Editing a minibinder against a formaldehyde-activating enzyme

The starting design was an 85-residue helical minibinder that sat with its third helix and C-terminal tail against the target, the glutathione-dependent formaldehyde-activating enzyme GFA from Alteromonadales. All structures and outcomes here came from computational prediction, and none was measured in an experiment.

Target sequence, possibly one domain of the protein: MTNIKESTVKPSHPLTGGCLCNKVRYRVTGQPFDADFCHCRHCQKSTGSVVGAWMDFKREQVAWLTEPPKEFASSEHVRRGFCQHCGSQVSFRDLRYGQYLTLSITTLDEPNTIKPNYHIYTDSQLEWFNIQDDCPRYAKNRR

Starting binder: QYVIDYEGMTDAQMDEILRELRELALEMDPEESPDYAEYVALLKEAEEIMRQYYEGNLTQTEGHAQAGAVVKQVVIIAYVKFKPQ

Computed backbone of the complex, before any changes:
Amino acid sequence: MTNIKESTVKPSHPLTGGCLCNKVRYRVTGQPFDADFCHCRHCQKSTGSVVGAWMDFKREQVAWLTEPPKEFASSEHVRRGFCQHCGSQVSFRDLRYGQYLTLSITTLDEPNTIKPNYHIYTDSQLEWFNIQDDCPRYAKNRR
Amino acid sequence: QYVIDYEGMTDAQMDEILRELRELALEMDPEESPDYAEYVALLKEAEEIMRQYYEGNLTQTEGHAQAGAVVKQVVIIAYVKFKPQ
Repeated sequence: MTNIKESTVKPSHPLTGGCLCNKVRYRVTGQPFDADFCHCRHCQKSTGSVVGAWMDFKREQVAWLTEPPKEFASSEHVRRGFCQHCGSQVSFRDLRYGQYLTLSITTLDEPNTIKPNYHIYTDSQLEWFNIQDDCPRYAKNRR
Repeated sequence: QYVIDYEGMTDAQMDEILRELRELALEMDPEESPDYAEYVALLKEAEEIMRQYYEGNLTQTEGHAQAGAVVKQVVIIAYVKFKPQ
């Protein structure tokens, strides 16, 4: 019997996405180097959702096809990008790591293309919300 | 400018980055952090490249280019491990 490995490699092709009104649009090349569910209070409040779903890129992988999103400084180092016209939360970046840019998975045109690999900040996960998966859970970040 | 030019930085800047990355290792949990061993191994590799440069076995351009390529991998791991709210 041949040893068949399950492939997790997706075809390398541009991914596209944007806000609800399409006034903020992006294209990315290659794959994100990480992806997570974030249950932190800042994600919950800024997105108005039970959890954030995020994918991380090197800055050079991301091209804004339009004007980039407007940014809100939610803390000293964090900038949360949103469409000023429709309010969609699109991006996240940490100024200490300006070479990276994080995008919301749910703003992809095909959001099923990228799946988070773990959960962070589960200390603030809503008690009535649960995702059935076997991914690792971290109470805070992954230190 | 948000892009870090590892190849063009000074010896002192590279030494400072390596020191900061070494200090960050102290904040990791070696038993609960799946990437700890990889982080430390890559950091040692970058430190060894710089040692080779300081000993005259590499030019500055060679040393900074090679160490910088490894530091980029180390920094990605740091970013993933220490995501803020």

On the binder's third helix, Val75, Ile76, Tyr79 and Val80 covered an aromatic patch formed by target Phe33, Tyr97 and Tyr100. In the tail, Lys83 met a cluster of target aspartates. Binder Asp29, Ser33, Asp35, Lys81 and Phe82 gathered around the target's terminal Arg142 and Arg143. Each step edited the incumbent, the best design up to that point, and was judged against it.

The first step was V75I+F82N. Binder Val75 had rested on target Tyr97 and Tyr100, and Phe82 on target Arg143. Predicted affinity fell sharply. Ile75 kept the same partners, while Asn82 formed hydrogen bonds with target Arg96 and Arg143. Backbone bonds from binder Asp29 to Arg143 and from Lys81 to Arg142 disappeared. Removing the phenyl ring may have loosened the hold on the target's terminus, though neither edit was tested alone.

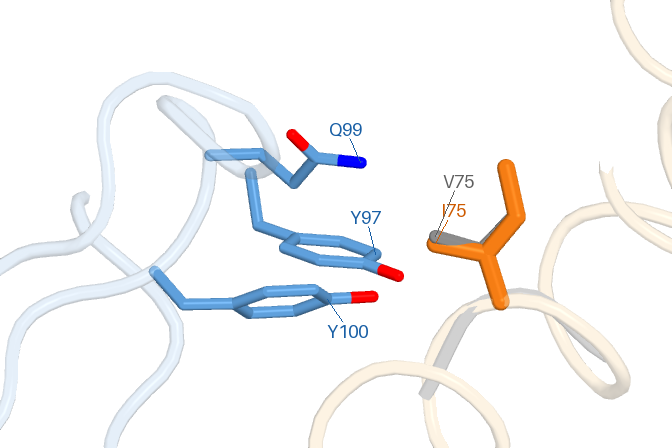
V75I beside target Tyr97, Gln99 and Tyr100, with the old side chain gray, the new one orange and target residues blue. Only one of the repeated predictions is pictured each time, with dashes for its possible hydrogen bonds; only those that persist from model to model count as bonds in the text.

Next, L24F changed a first-helix leucine that only grazed target Tyr97. The edit was predicted to be very harmful. The variant could not be placed reliably on the target, leaving no new contacts to inspect. A rigid ring may have crowded the binder's own helices or the edge of the interface.

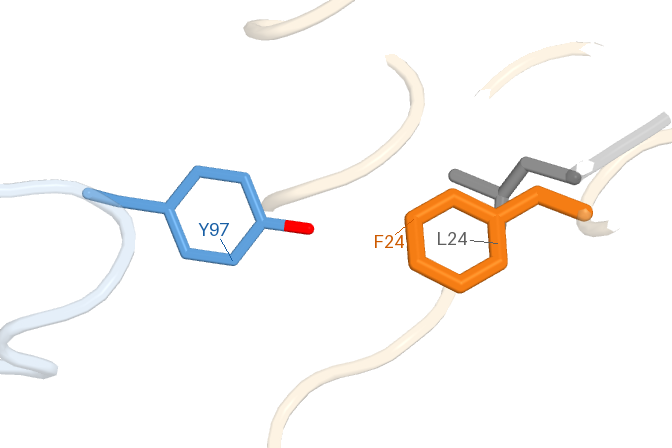
L24F near target Tyr97.

D35Q replaced a second-helix aspartate that formed a salt bridge with target Arg142. It was predicted to be harmless but no improvement, so it was not kept. Gln35 made only faint contact with the arginine, and binder Ser33 lost its hydrogen bond to the Arg143 backbone. Both interactions seemed dispensable here, as polar contacts often are when water can replace them.

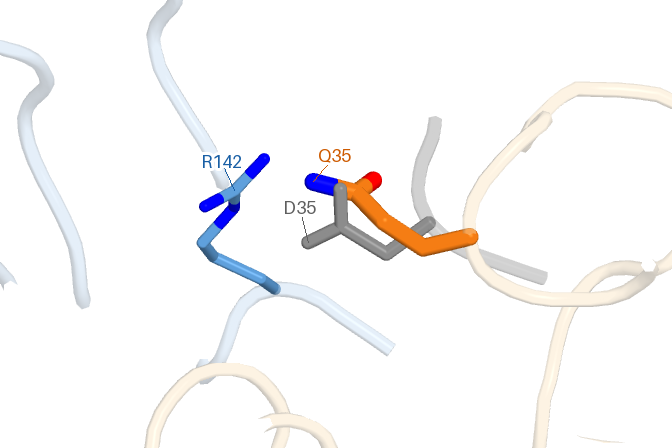
D35Q with target Arg142.

A78E+V80A altered the third helix, where Ala78 had brushed target Tyr97 and Val80 had lain against target Phe33, Asp34 and Arg142. The predicted effect was strongly negative, and no dependable binding arrangement emerged. Alanine at position 80 may have left a gap, or glutamate at 78 may have brought a charge too near the aromatic patch. The paired edits could not separate these explanations.

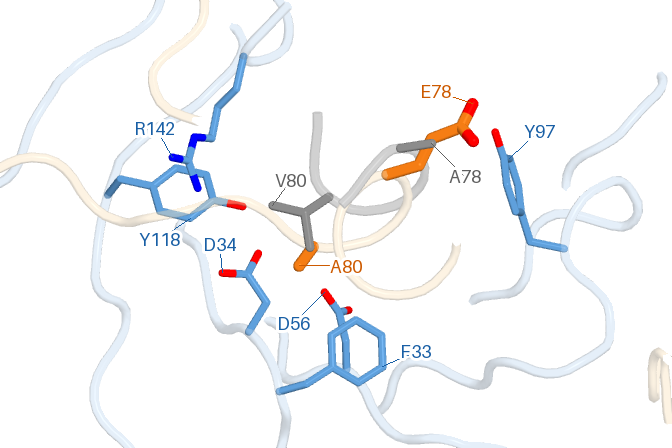
A78E+V80A laid onto the earlier design's pose, with target residues including Phe33, Asp34, Tyr97 and Arg142.

Y79F removed the hydroxyl from binder Tyr79, which nestled among target Phe33, Asp56, Tyr97 and Tyr100 and hydrogen-bonded to Thr102. Predicted affinity fell steeply, and the binder's position became uncertain. Because phenylalanine retains the ring, this pointed to the hydroxyl itself. A ring that covers a polar group without offering it a hydrogen bond can be costly, and that may have happened at Thr102.

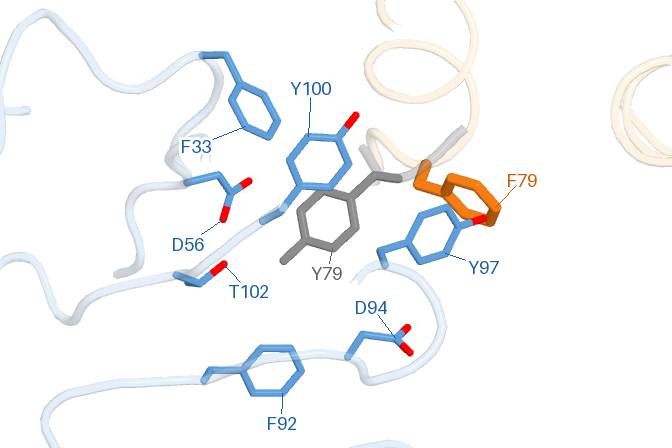
Y79F laid onto the earlier design's pose, with target residues including Phe33, Asp56, Tyr97, Tyr100 and Thr102.

P34L+Q85S changed two loop residues. Binder Pro34 had lightly contacted target Tyr138 and Arg142, while Gln85 had leaned on target Cys40, His42 and Tyr121. The predicted effect was neutral, and the starting design remained the incumbent. Leu34 had no lasting target contact. Ser85 lost His42 but stayed against Cys40 and Tyr121, adding a backbone hydrogen bond with the latter. Both positions appeared to allow some variation.

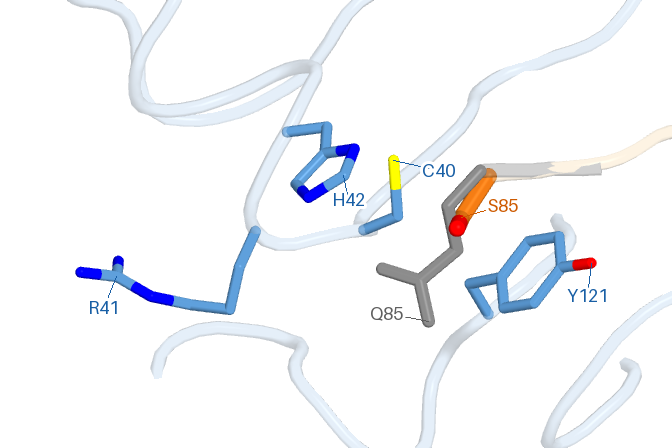
Q85S with target Cys40, Arg41, His42 and Tyr121.

Y79M+K83W replaced the tyrosine in the aromatic patch together with binder Lys83. That lysine had formed salt bridges with target Asp34, Asp36 and Asp56, and also contacted Tyr118, Ile120 and Tyr121. The pair was predicted to be severely harmful, and the complex could not be modelled with confidence. Methionine lacks tyrosine's ring and hydroxyl, and bulky, neutral tryptophan cannot balance an acidic cluster. Either loss could have been enough.

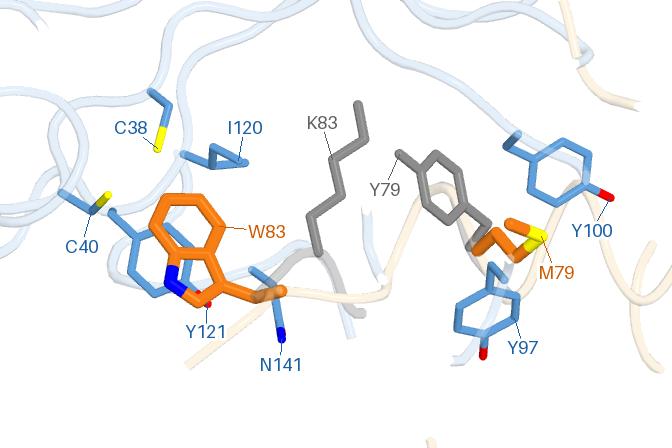
Y79M+K83W laid onto the earlier design's pose, with target residues including Tyr97, Tyr100, Ile120 and Tyr121.

Q1N+K72D changed binder Gln1, which had no persistent target contact, and Lys72, a third-helix residue just within reach of target Tyr100. Predicted affinity rose, and this variant became the incumbent. Asn1 and Asp72 were no more engaged than their predecessors, and binder Ser33 lost its bond to target Arg143, so the contacts did not explain the gain. A longer-range effect of reversing the charge was one possibility.

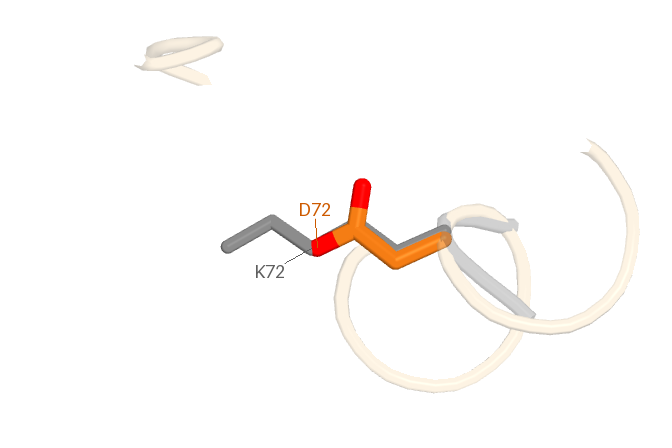
K72D, with no target residue close enough to be drawn.

I76P edited a third-helix isoleucine that, in the new incumbent, touched target Met1, Phe33 and Tyr100 and made a backbone hydrogen bond with Tyr100. The predicted effect was large and negative. Of those interactions, Pro76 retained only the packing against Tyr100. Proline lacks the amide hydrogen that a helix needs, so it probably distorted this part of the binding surface.

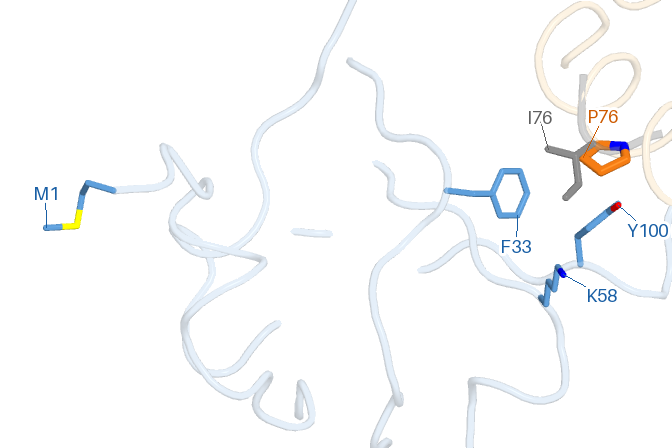
I76P with target Met1, Phe33, Lys58 and Tyr100.

V75M+I77M followed on the same helix. Val75 had contacted target Tyr97 and Tyr100, and Ile77 had contacted target Met1. The pair was predicted to be helpful and was carried forward. Met75 only skimmed target Tyr97, Gln99 and Tyr100, and Met77 had no stable partner. Elsewhere, binder Glu27 gained a salt bridge with target Arg143, Ser33 regained its hydrogen bond, and Pro34 settled onto target Tyr138. Other contacts were lost, including the bridge from binder Lys83 to target Asp34. The benefit may have come from a shift in how the binder sat, and could not be assigned to either methionine.

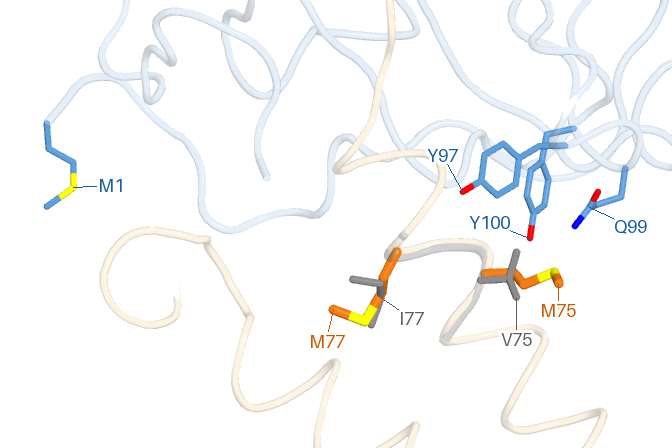
V75M+I77M with target Met1, Tyr97, Gln99 and Tyr100.

S33A+K81R changed residues beside the target's terminus. Binder Ser33 had hydrogen-bonded to the backbone of target Arg143, and the backbone of Lys81 had paired with those of Arg142 and Arg143. Predicted affinity fell. Ala33 could not supply the serine's bond, and neighbouring Pro34 came away from target Tyr138 and Arg142. Arg81 kept the backbone pairing but put its positive charge close to Arg142. Repulsion, a loosened loop or both could have been responsible.

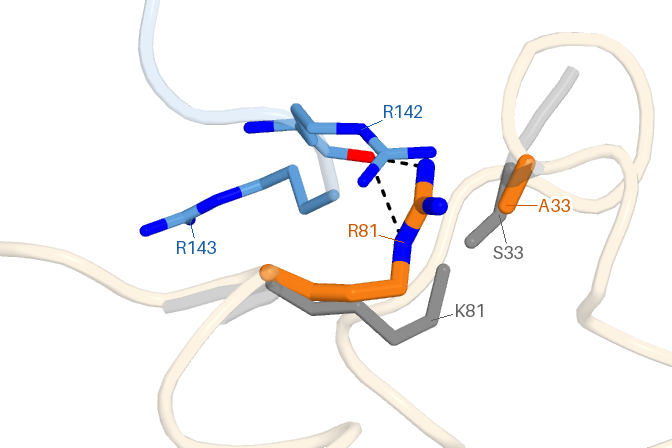
S33A+K81R with target Arg142 and Arg143.

K81A then changed that lysine alone, at a site whose hold on target Arg142 and Arg143 ran mainly through the backbone. The predicted effect was positive, and the edit joined the incumbent. Ala81 preserved the backbone pairing, binder Asp29 recovered a backbone bond with Arg143, and Ser33 moved its hydrogen bond to the Arg142 backbone. Alanine favors helices and carries no charge, which probably suited a position next to two arginines.

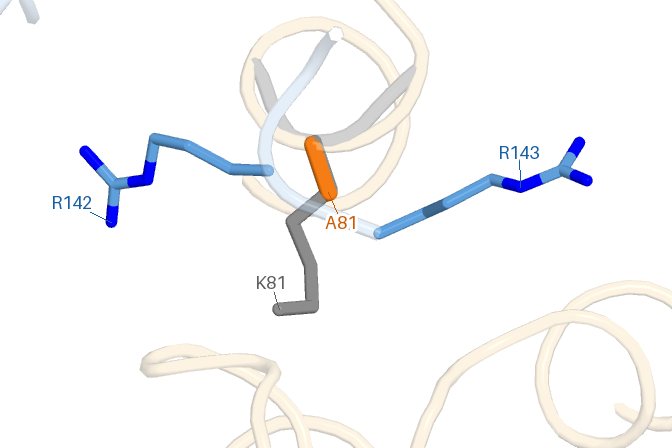
K81A with target Arg142 and Arg143.

S33R+Y79I replaced the binder serine that now touched both terminal arginines, along with the tyrosine bonded to target Thr102. This step was predicted to be very harmful. Ile79 still reached the aromatic patch but lost target Asp56 and Thr102. Arg33 lay against target Arg143 without the serine's hydrogen bond, and binder Pro34 and Asp35 lost contacts too. The result fitted a need for the Tyr79 hydroxyl, although the added positive charge may have contributed.

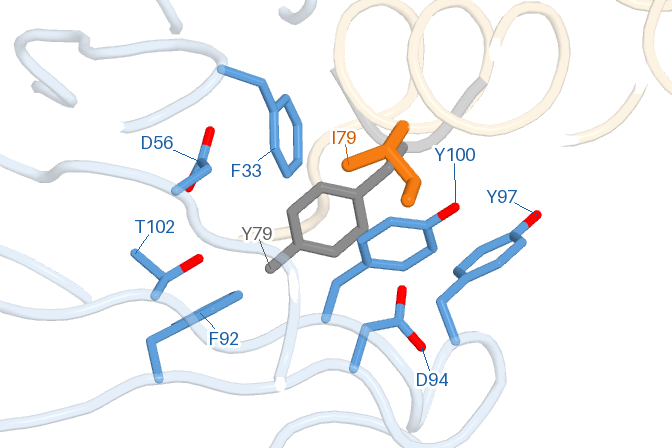
Y79I with target residues including Phe33, Asp56, Tyr97, Tyr100 and Thr102.

M28E changed a binder loop methionine that had only glancing contact with target Arg143. Predicted affinity fell a long way. Glu28 did form a salt bridge with Arg143, but binder Asp29 and Ser33 lost their hydrogen bonds to the target's terminal backbone, and Val80 lost contact with Arg142. The new charge pair apparently came at the expense of a better arrangement around it.

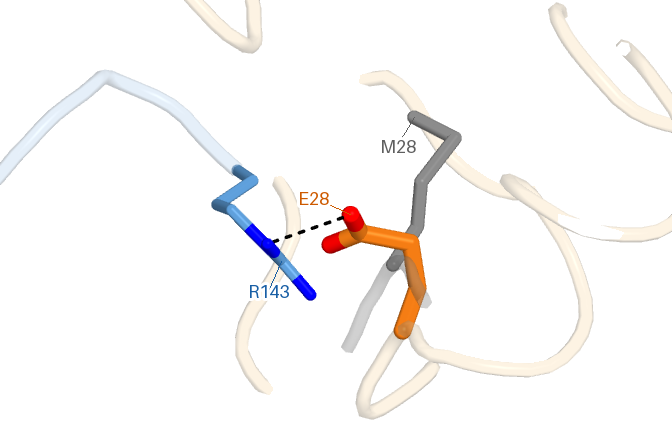
M28E with target Arg143.

S33N+A81V edited binder Ser33, bonded to the backbone of target Arg142, and Ala81, paired with the backbones of Arg142 and Arg143. The predicted effect was negative. Asn33 reproduced the serine's contacts, but Pro34 again lost its packing. Val81 pressed against Arg143 and no longer made a backbone bond with it. Branched valine may have fitted this helical site less well, though asparagine could also have disturbed the loop.

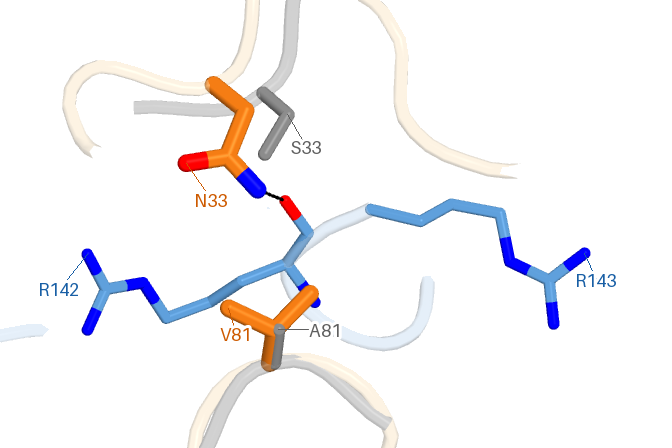
S33N+A81V with target Arg142 and Arg143.

I76K replaced the binder isoleucine lying against target Phe33 and Tyr100. Predicted affinity was essentially unchanged, and the incumbent stayed. Lys76 kept both contacts and the backbone bond with Tyr100. It also touched target Lys58, which gained a salt bridge with binder Asp72. Lysine's long hydrocarbon stem probably stood in for isoleucine while, unlike proline, preserving the helix.

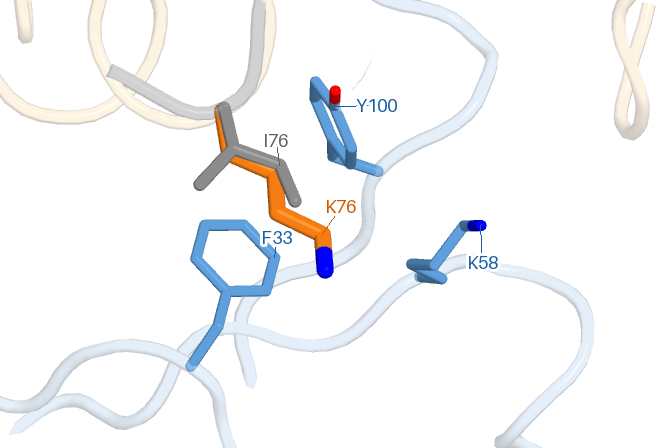
I76K with target Phe33, Lys58 and Tyr100.

The best design overall therefore carried Q1N+K72D+V75M+I77M+K81A. Its predicted affinity was far above that of the start, and its interface was modelled with confidence.

Final binder: NYVIDYEGMTDAQMDEILRELRELALEMDPEESPDYAEYVALLKEAEEIMRQYYEGNLTQTEGHAQAGAVVDQVMIMAYVAFKPQ

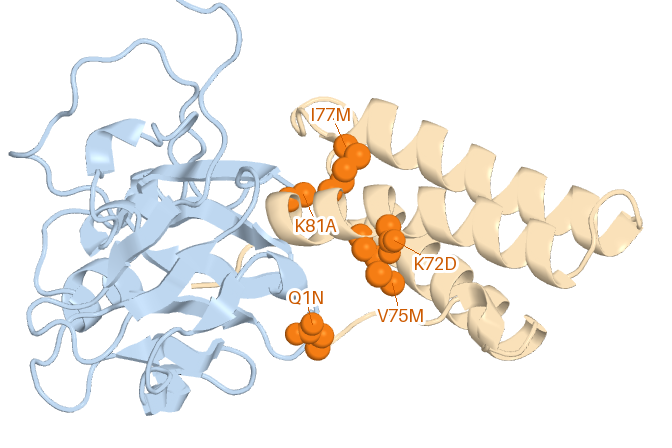
The whole final complex, with the target pale blue, the binder pale orange and side chains that differ from the start as orange spheres.

For this target, the predictions favor an unbroken helix across the Phe33, Tyr97 and Tyr100 patch. The clearest preference is for tyrosine at binder position 79, with its ring in the patch and its hydroxyl reaching target Thr102. Position 76 accepts isoleucine or lysine, but proline should be avoided. Binder Ala78, Val80, Phe82 and the aspartate-facing Lys83 are worth keeping, although the evidence for each came from paired edits. The same caution applies to aspartate at 72 and methionine at 75 and 77.

Around target Arg142 and Arg143, the predictions favor backbone hydrogen bonds supported by small side chains: alanine at binder position 81 and, less certainly, serine at 33. Positive charge there appears unfavorable, yet an added salt bridge, as with glutamate at 28, is no bargain if it displaces those bonds. Binder positions 34, 35 and 85 allow some freedom, while Leu24 and Met28 are best retained despite their slight contact with the target.